Engineer: The target is hydroxymyristoyl-ACP dehydratase from Myxococcota.

Target sequence: MSLLSFGPLALEGDRCTVEVEVPEDVDYCEGHFEGNAILPGIAQLLPMVHDPVRAAWPDLGALTDVRRLKFKDAIRPGHRLLVTLSRSGERVRFEITRGETTCSTGSLSFEGT

Starting minibinder sequence: MIIKKYTNITLDEALRIGREFTKEQMRKRKDRGALFIIVQPNGKESYFFFDPKIVAYFPNKEDAEKYVKEIEKALQ

Backbone model:
Amino acid sequence: MSLLSFGPLALEGDRCTVEVEVPEDVDYCEGHFEGNAILPGIAQLLPMVHDPVRAAWPDLGALTDVRRLKFKDAIRPGHRLLVTLSRSGERVRFEITRGETTCSTGSLSFEGT
Amino acid sequence: MIIKKYTNITLDEALRIGREFTKEQMRKRKDRGALFIIVQPNGKESYFFFDPKIVAYFPNKEDAEKYVKEIEKALQ
Repeated sequence: MSLLSFGPLALEGDRCTVEVEVPEDVDYCEGHFEGNAILPGIAQLLPMVHDPVRAAWPDLGALTDVRRLKFKDAIRPGHRLLVTLSRSGERVRFEITRGETTCSTGSLSFEGT
Repeated sequence: MIIKKYTNITLDEALRIGREFTKEQMRKRKDRGALFIIVQPNGKESYFFFDPKIVAYFPNKEDAEKYVKEIEKALQ
């Protein structure tokens, strides 16, 4: 059983990117739908988005809102993704892409200070 | 539909609980989603819906109930 594999965070001011690989035997997909394993939305939102946001911008306060969550294209074992985070004040927009395909998007809001 | 209520927890804590719930459901090969009713330390109620494919968040009960009804219709 394997966890998601993260490349280095590339933080430049209000933008952050990180490459993520989903191993073929990713823990989240064990036993999920025979022959059609899909990385669950919470595995995207928490380890791929929320945790990198906290690493990039540790000054952000408590999470207060999550908006416009969209899961447009399934992420599967073996996929390689790019996570792009864009901060504006106490809001961070995320986009998870596979090449030119947009897989997931959304926005997280945090308390100031 | 599974309904869970958690009091005096933050949304950050709710995400972690939702992750463990989802992993357990997937390990048991159960596909039912769950609505988490979250009463935060400041008294605010918020709602997470967790199912294997998606996560949804609602700041109020009315939106959460509307979404749940739509999901239940789609499964019939």

Analyst: All structures and outcomes here are computed, not measured, with each effect taken from a comparison of predicted interfaces.

Engineer: One variant has tryptophan in place of the binder's Asp12 and tyrosine in place of Met26. Asp12 bonds to the target's His50, Arg54 and Leu63 backbone; Met26 touches its Tyr28, His32 and Pro40. Is the target predicted to be held more firmly?

Analyst: No, far less firmly. Trp12 reaches the target's Leu108 and Phe110 but loses aspartate's polar bonds, while Tyr26 trades Tyr28 and Pro40 for Phe33. Either substitution could be responsible.

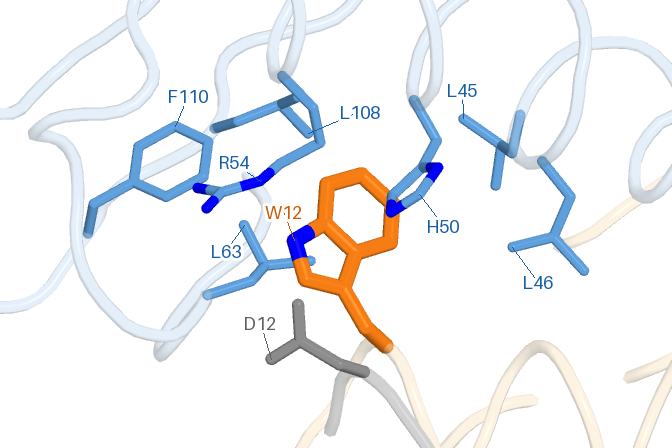
Tryptophan in place of Asp12 near the target's His50, Arg54 and Leu63, with the old side chain gray, the new orange and target residues blue. Throughout, dashed lines are the polar contacts of just the one model drawn; the discussion ignores those that don't recur across predictions.

Engineer: Is asparagine in place of Met26, alone, predicted to bind worse than the parent sequence, our best so far?

Analyst: No, they're comparable. Asn26 hydrogen-bonds to the target's His32 and Tyr28 backbone, perhaps offsetting lost packing. Methionine stays.

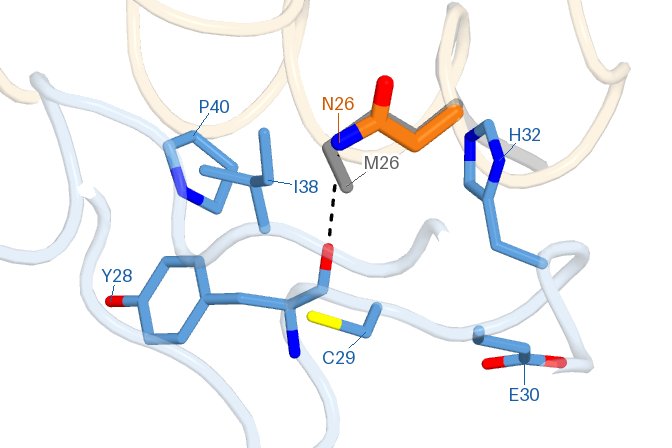
Asparagine in place of Met26, with the target's Tyr28, His32 and Pro40.

Engineer: What verdict would you give glutamate in place of Arg19 with arginine in place of Lys23? Both old residues touch the target's Tyr28; Arg19 also meets Leu46, and Lys23 pairs with Asp27.

Analyst: Favourable; predicted binding goes up, and both enter the parent sequence. Glu19 hydrogen-bonds to Tyr28 and adds contact with the target's Ile42, while Arg23 keeps the salt bridge. The binder's Arg16 also pairs with the target's Asp51. These new bonds may explain the shared gain.

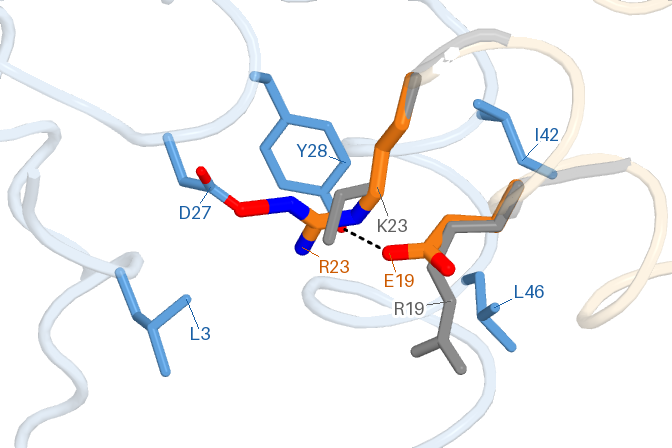
Glutamate in place of Arg19 and arginine in place of Lys23, with the target's Asp27, Tyr28, Ile42 and Leu46.

Engineer: Does asparagine in place of Gly18, with alanine in place of Tyr57, improve predicted affinity? Gly18 grazes the target's Ile42; Tyr57 lies against its Asp65 and Val66 and bonds to the Thr64 backbone.

Analyst: No, it is much poorer. Asn18 rests on Ile42, but Ala57 hardly reaches the target. Losing the ring is a plausible cause, though a polar group beside Ile42 could also hurt.

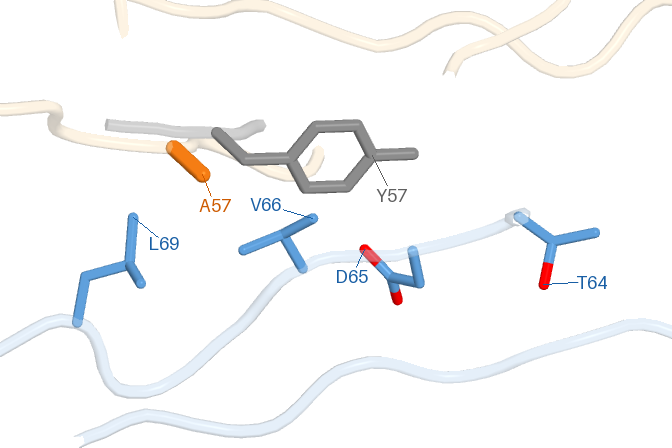
Alanine in place of Tyr57, with the target's Thr64, Asp65 and Val66.

Engineer: I'm curious whether asparagine in place of Asp12 and leucine in place of Arg23 firm up the modelled grip. The old residues form salt bridges to the target's Arg54 and Asp27, respectively.

Analyst: No, the modelled grip weakens. Both bridges go, and Asn12 keeps its hydrogen bond to the target's His50 but misses the Leu63 backbone. Leu23 still touches the target's Tyr28. The polar losses probably add up.

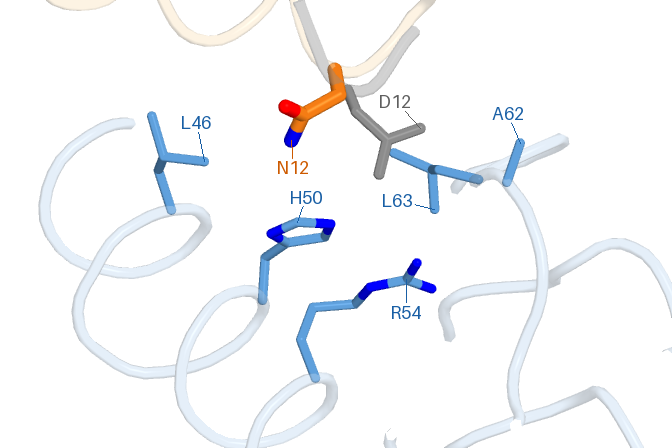
Asparagine in place of Asp12, with the target's His50, Arg54 and Leu63.

Engineer: Is arginine in place of Tyr57, whose ring covers the target's Asp65 and Val66, predicted to bind worse?

Analyst: Yes, far worse. Arg57 pairs with Asp65, but gives up the ring's packing and sits near the target's positive Arg67. With the alanine result, this suggests that a broad packing surface matters more here than a salt bridge.

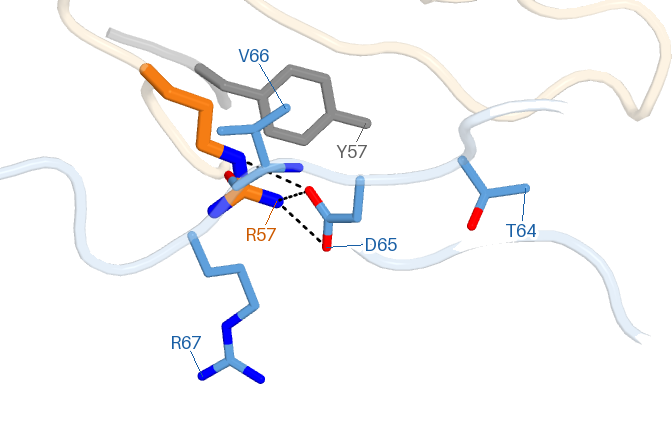
Arginine in place of Tyr57, with the target's Asp65, Val66 and Arg67.

Engineer: What is your verdict on tyrosine in place of Glu19, which hydrogen-bonds to the target's Tyr28 and touches Ile42 and Leu46?

Analyst: Neutral; predicted binding is flat, so glutamate stays. Tyr19 preserves those contacts and adds the target's Ala43 and Pro47. Apparently neither negative charge nor extra packing is decisive here.

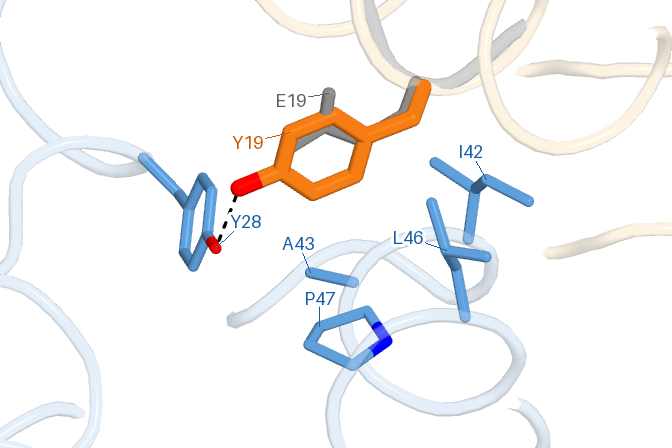
Tyrosine in place of Glu19, with the target's Tyr28, Ile42, Ala43, Leu46 and Pro47.

Engineer: Does leucine in place of Glu19, with tryptophan in place of Val55, raise predicted affinity? Glu19 bonds to the target's Tyr28; Val55 nestles among its Gly41, Ile42, Leu45, Leu69 and Phe71.

Analyst: No, it falls sharply. Leu19 cannot hydrogen-bond to Tyr28. Trp55 trades Gly41 for the target's Val66, and the binder's Pro52 loses a backbone bond to Gly41. Crowding by tryptophan may compound the loss at position 19.

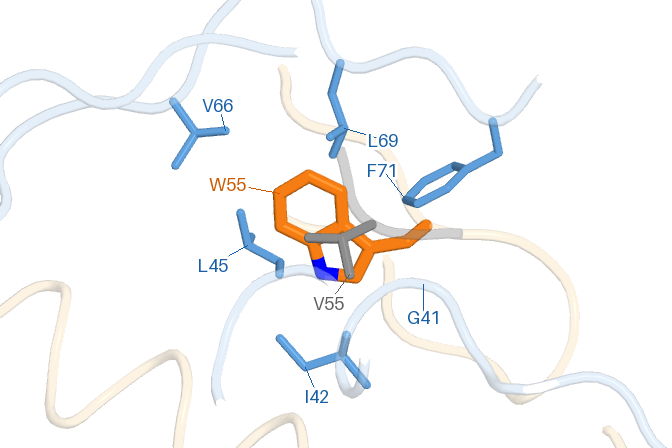
Tryptophan in place of Val55, with the target's Gly41, Ile42, Leu45, Val66, Leu69 and Phe71.

Engineer: Would serine in place of Asp12, with arginine in place of Lys44, hold the target more firmly in the prediction? Asp12 bonds to the target's His50, Arg54 and Leu63; Lys44 only brushes its Thr64.

Analyst: No, about as firmly, and neither is kept. Arg44 remains peripheral. Ser12 loses the Arg54 bridge but bonds to both His50 and the Leu63 backbone, suggesting that these hydrogen bonds matter more than charge.

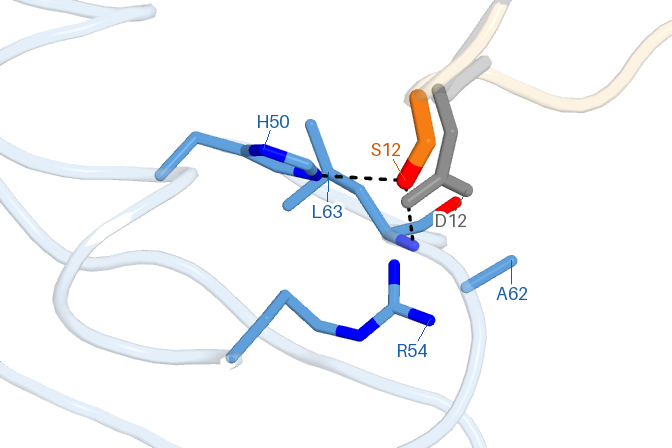
Serine in place of Asp12, with the target's His50, Arg54 and Leu63.

Engineer: Is serine in place of Asp12 predicted to bind worse when joined by lysine in place of Leu15? That leucine sits against the target's Leu45, Leu46, His50 and Leu63.

Analyst: Yes, much worse, and no reliable binding arrangement emerges, so new contacts are unknown. Since serine is tolerated in the previous variant, the likely cause is lysine's charge entering a hydrophobic patch.

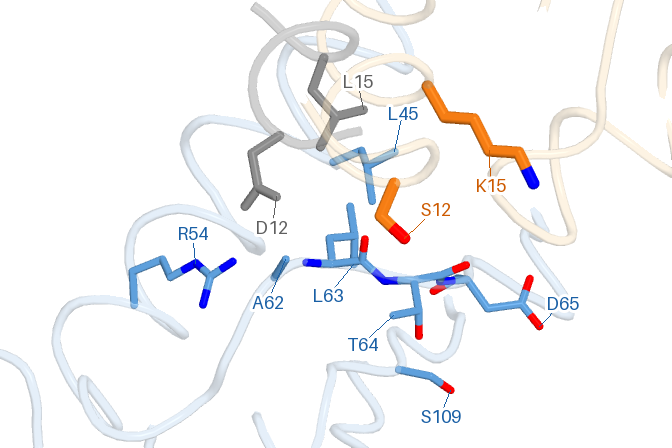
Lysine in place of Leu15 and serine in place of Asp12, overlaid on the earlier design's pose near the target's Leu45, Arg54 and Leu63.

Engineer: How would you judge glutamate in place of Lys53 with arginine in place of Pro59? Lys53 bonds backbone to backbone with the target's Gly41; Pro59 has no consistent contact.

Analyst: Favourably; predicted binding rises, and both join the parent sequence. Glu53 keeps the backbone bond. Arg59 reaches the target's acidic Asp65, which may help, although it also approaches the like-charged Arg67. The contacts don't settle which substitution matters.

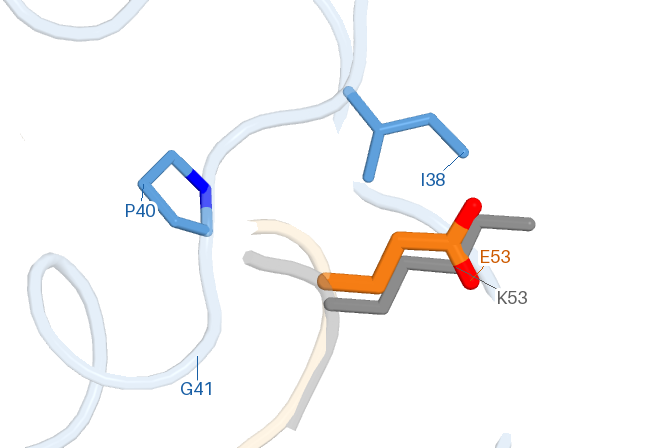
Glutamate in place of Lys53, with the target's Ile38, Pro40 and Gly41.

Engineer: On this parent sequence, does asparagine in place of Met26 give better predicted affinity? Methionine still touches the target's Tyr28, His32 and Pro40.

Analyst: No, about equal again, and methionine stays. Asn26 bonds to the Tyr28 backbone, so this position seems to accept either polar bonding or packing.

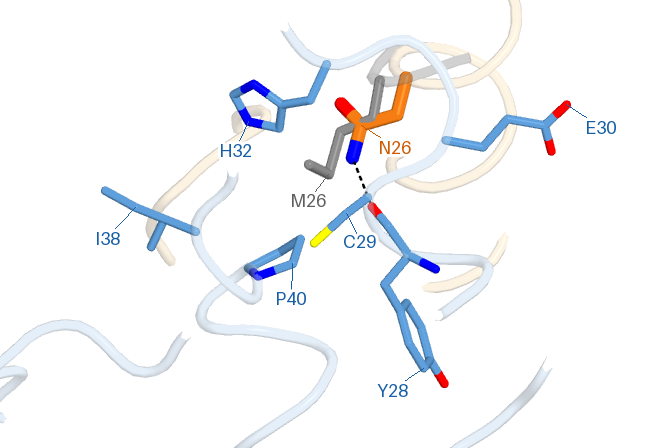
Asparagine in place of Met26 in the updated parent sequence, with the target's Tyr28, His32 and Pro40.

Engineer: I'd like your view on valine in place of Thr22, which rests on the target's Pro40 and Ile42. Is the predicted hold firmer?

Analyst: Yes, firmer, and valine is carried forward. It meets the same residues with a methyl where threonine has a hydroxyl, which probably suits this nonpolar surface. Elsewhere, the binder's Lys44 gains a salt bridge to the target's Asp65.

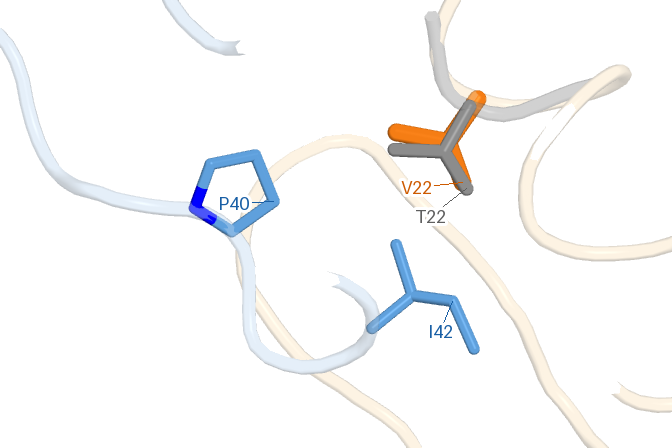
Valine in place of Thr22, with the target's Pro40 and Ile42.

Engineer: Is a variant with valine in place of Leu11 and tyrosine in place of Arg29 predicted to bind worse? Leu11 spans the target's Leu63, Thr64 and Asp65; Arg29 skims its Gly31.

Analyst: Yes, far worse. Tyr29 settles against Gly31, but Val11 falls short of Asp65, and the binder's Asp12 and Leu15 lose packing against the target's His50. The shorter side chain may unseat this end of the helix, though tyrosine could contribute.

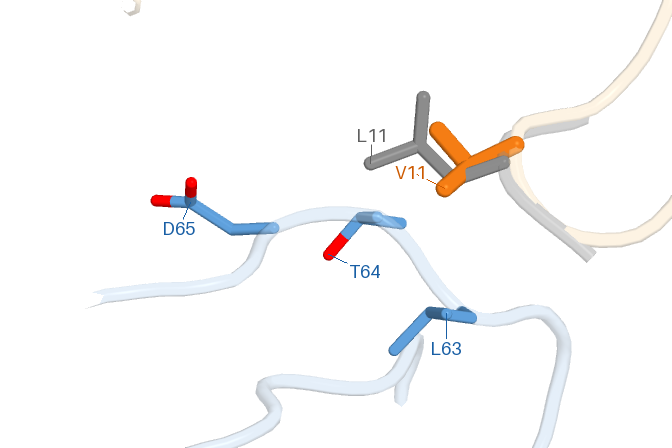
Valine in place of Leu11, with the target's Leu63, Thr64 and Asp65.

Engineer: What verdict goes to isoleucine in place of Val22 with lysine in place of Arg23? Val22 touches the target's Pro40 and Ile42; Arg23 meets its Asp27 and Tyr28.

Analyst: Neutral; predicted binding holds level, and the parent sequence stands. Ile22 covers the same surface, while Lys23 keeps Tyr28 but loses the Asp27 bridge. That bridge may be dispensable, unless isoleucine compensates.

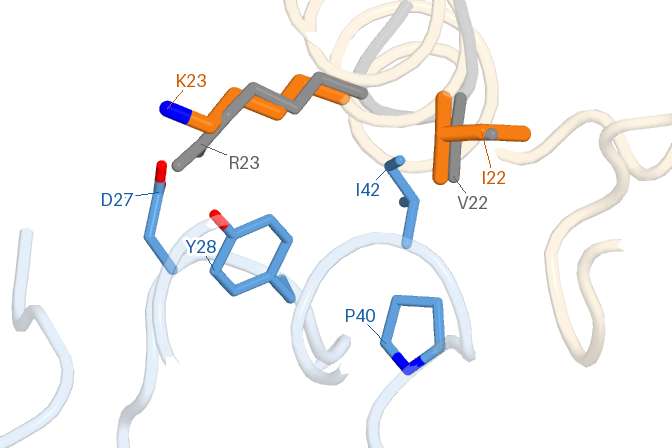
Isoleucine in place of Val22 and lysine in place of Arg23, with the target's Asp27, Tyr28, Pro40 and Ile42.

Engineer: Does serine in place of Lys30, a loop residue with no lasting target contact, improve predicted affinity?

Analyst: No, it is about equal. Ser30 also stays clear of the target, presumably leaving the interface undisturbed. Lysine remains.

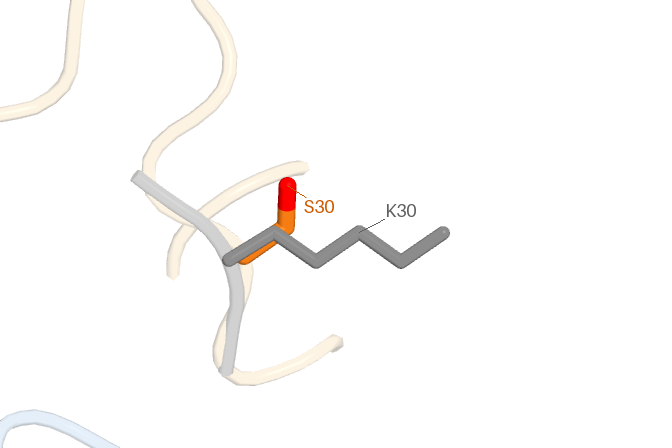
Serine in place of Lys30, with no target residue near enough to draw.

Engineer: I wonder whether valine in place of Glu19, the hydrogen-bond partner of the target's Tyr28, tightens predicted binding.

Analyst: No, it loosens it. Val19 keeps the target's Ile42 and Leu46 but loses Tyr28 entirely. Taken with glutamate, tyrosine and leucine, this suggests a preference for side chains that reach Tyr28 and hydrogen-bond to it.

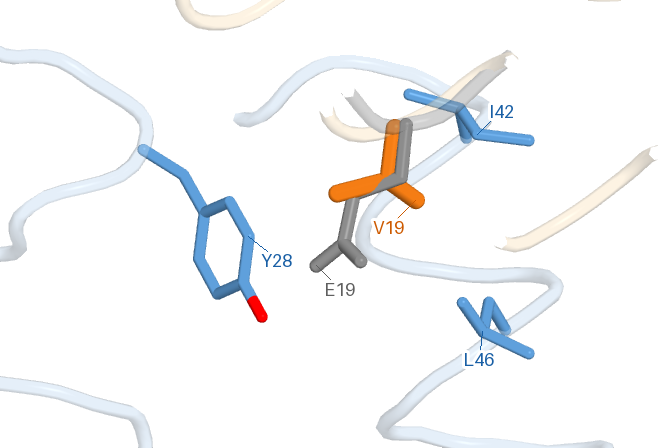
Valine in place of Glu19, with the target's Tyr28, Ile42 and Leu46.

Engineer: Is threonine in place of Leu11, with leucine in place of Ile54, worse in predicted binding? Leu11 lies along the target's Leu63 to Asp65, and Ile54 against its Phe71.

Analyst: Yes, worse. Thr11 bonds to the Leu63 backbone while the binder's Asp12 loses that bond, and it no longer covers Thr64 or Asp65. Leu54 scarcely meets Phe71. Thinner packing at either site could explain it.

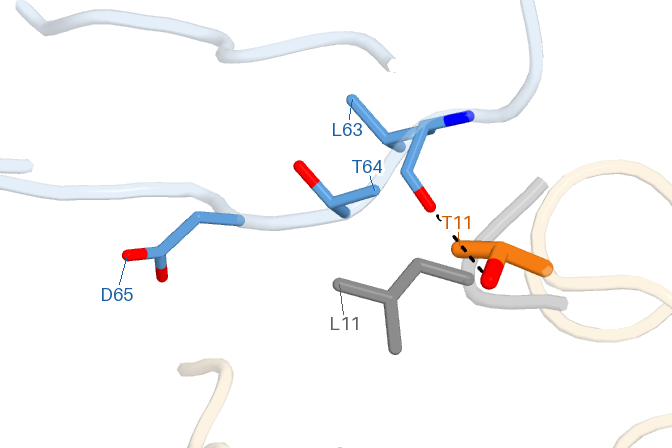
Threonine in place of Leu11, with the target's Leu63, Thr64 and Asp65.

Engineer: What is the verdict on methionine in place of Pro52, which only grazes the target's Pro40?

Analyst: Neutral; predicted binding is flat, so proline stays. Met52 reaches the target's His32, but that contact apparently adds little.

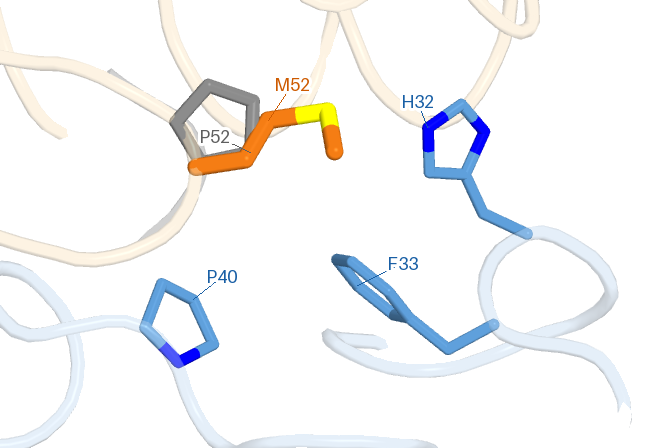
Methionine in place of Pro52, with the target's His32, Phe33 and Pro40.

Engineer: Which design comes out best overall?

Analyst: The one carrying Glu19, Val22, Arg23, Glu53 and Arg59. It is predicted to bind far better than the starting design, through a confidently modelled interface.

Its sequence is: MIIKKYTNITLDEALRIGEEFVREQMRKRKDRGALFIIVQPNGKESYFFFDPEIVAYFRNKEDAEKYVKEIEKALQ

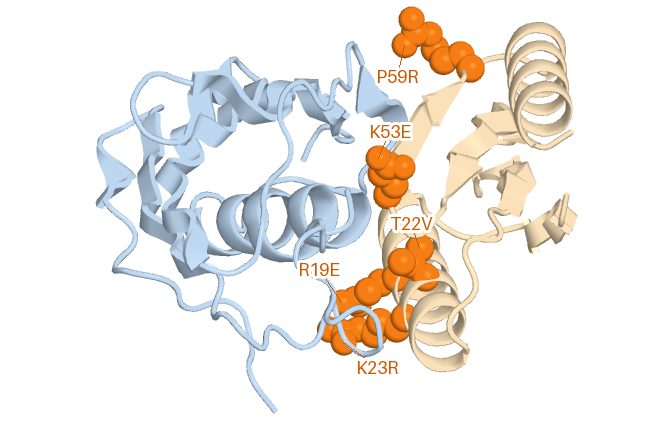
The whole final complex, with the target pale blue, the binder pale orange and side chains that differ from the start as orange spheres.

Engineer: What does this target want from a binder?

Analyst: The predictions favour a nonpolar core with well-placed hydrogen bonds around it. On the binder's helix, that means leucine at 11 along the target's Leu63 to Asp65, leucine at 15 against its Leu45 and Leu46, and valine or perhaps isoleucine at 22 over its Pro40 and Ile42. Position 12 suits aspartate or serine, bonding to the target's His50 and Leu63 backbone, and position 19 suits glutamate or tyrosine, bonding to its Tyr28.

On the binder's strand and adjoining loop, they favour Tyr57 over the target's Asp65 and Val66, compact Val55 in the hydrophobic pocket, and Ile54 against its Phe71. The binder's Arg23, Glu53 and Arg59 belong to favourable pairs, without individual proof, while positions 26, 30 and 52 tolerate the replacements tried.

The clearest things to avoid are arginine at 57 and valine at 19. Paired substitutions also argue, less directly, against charge at 15, tryptophan at 12 or 55, and shorter side chains at 11 or 57.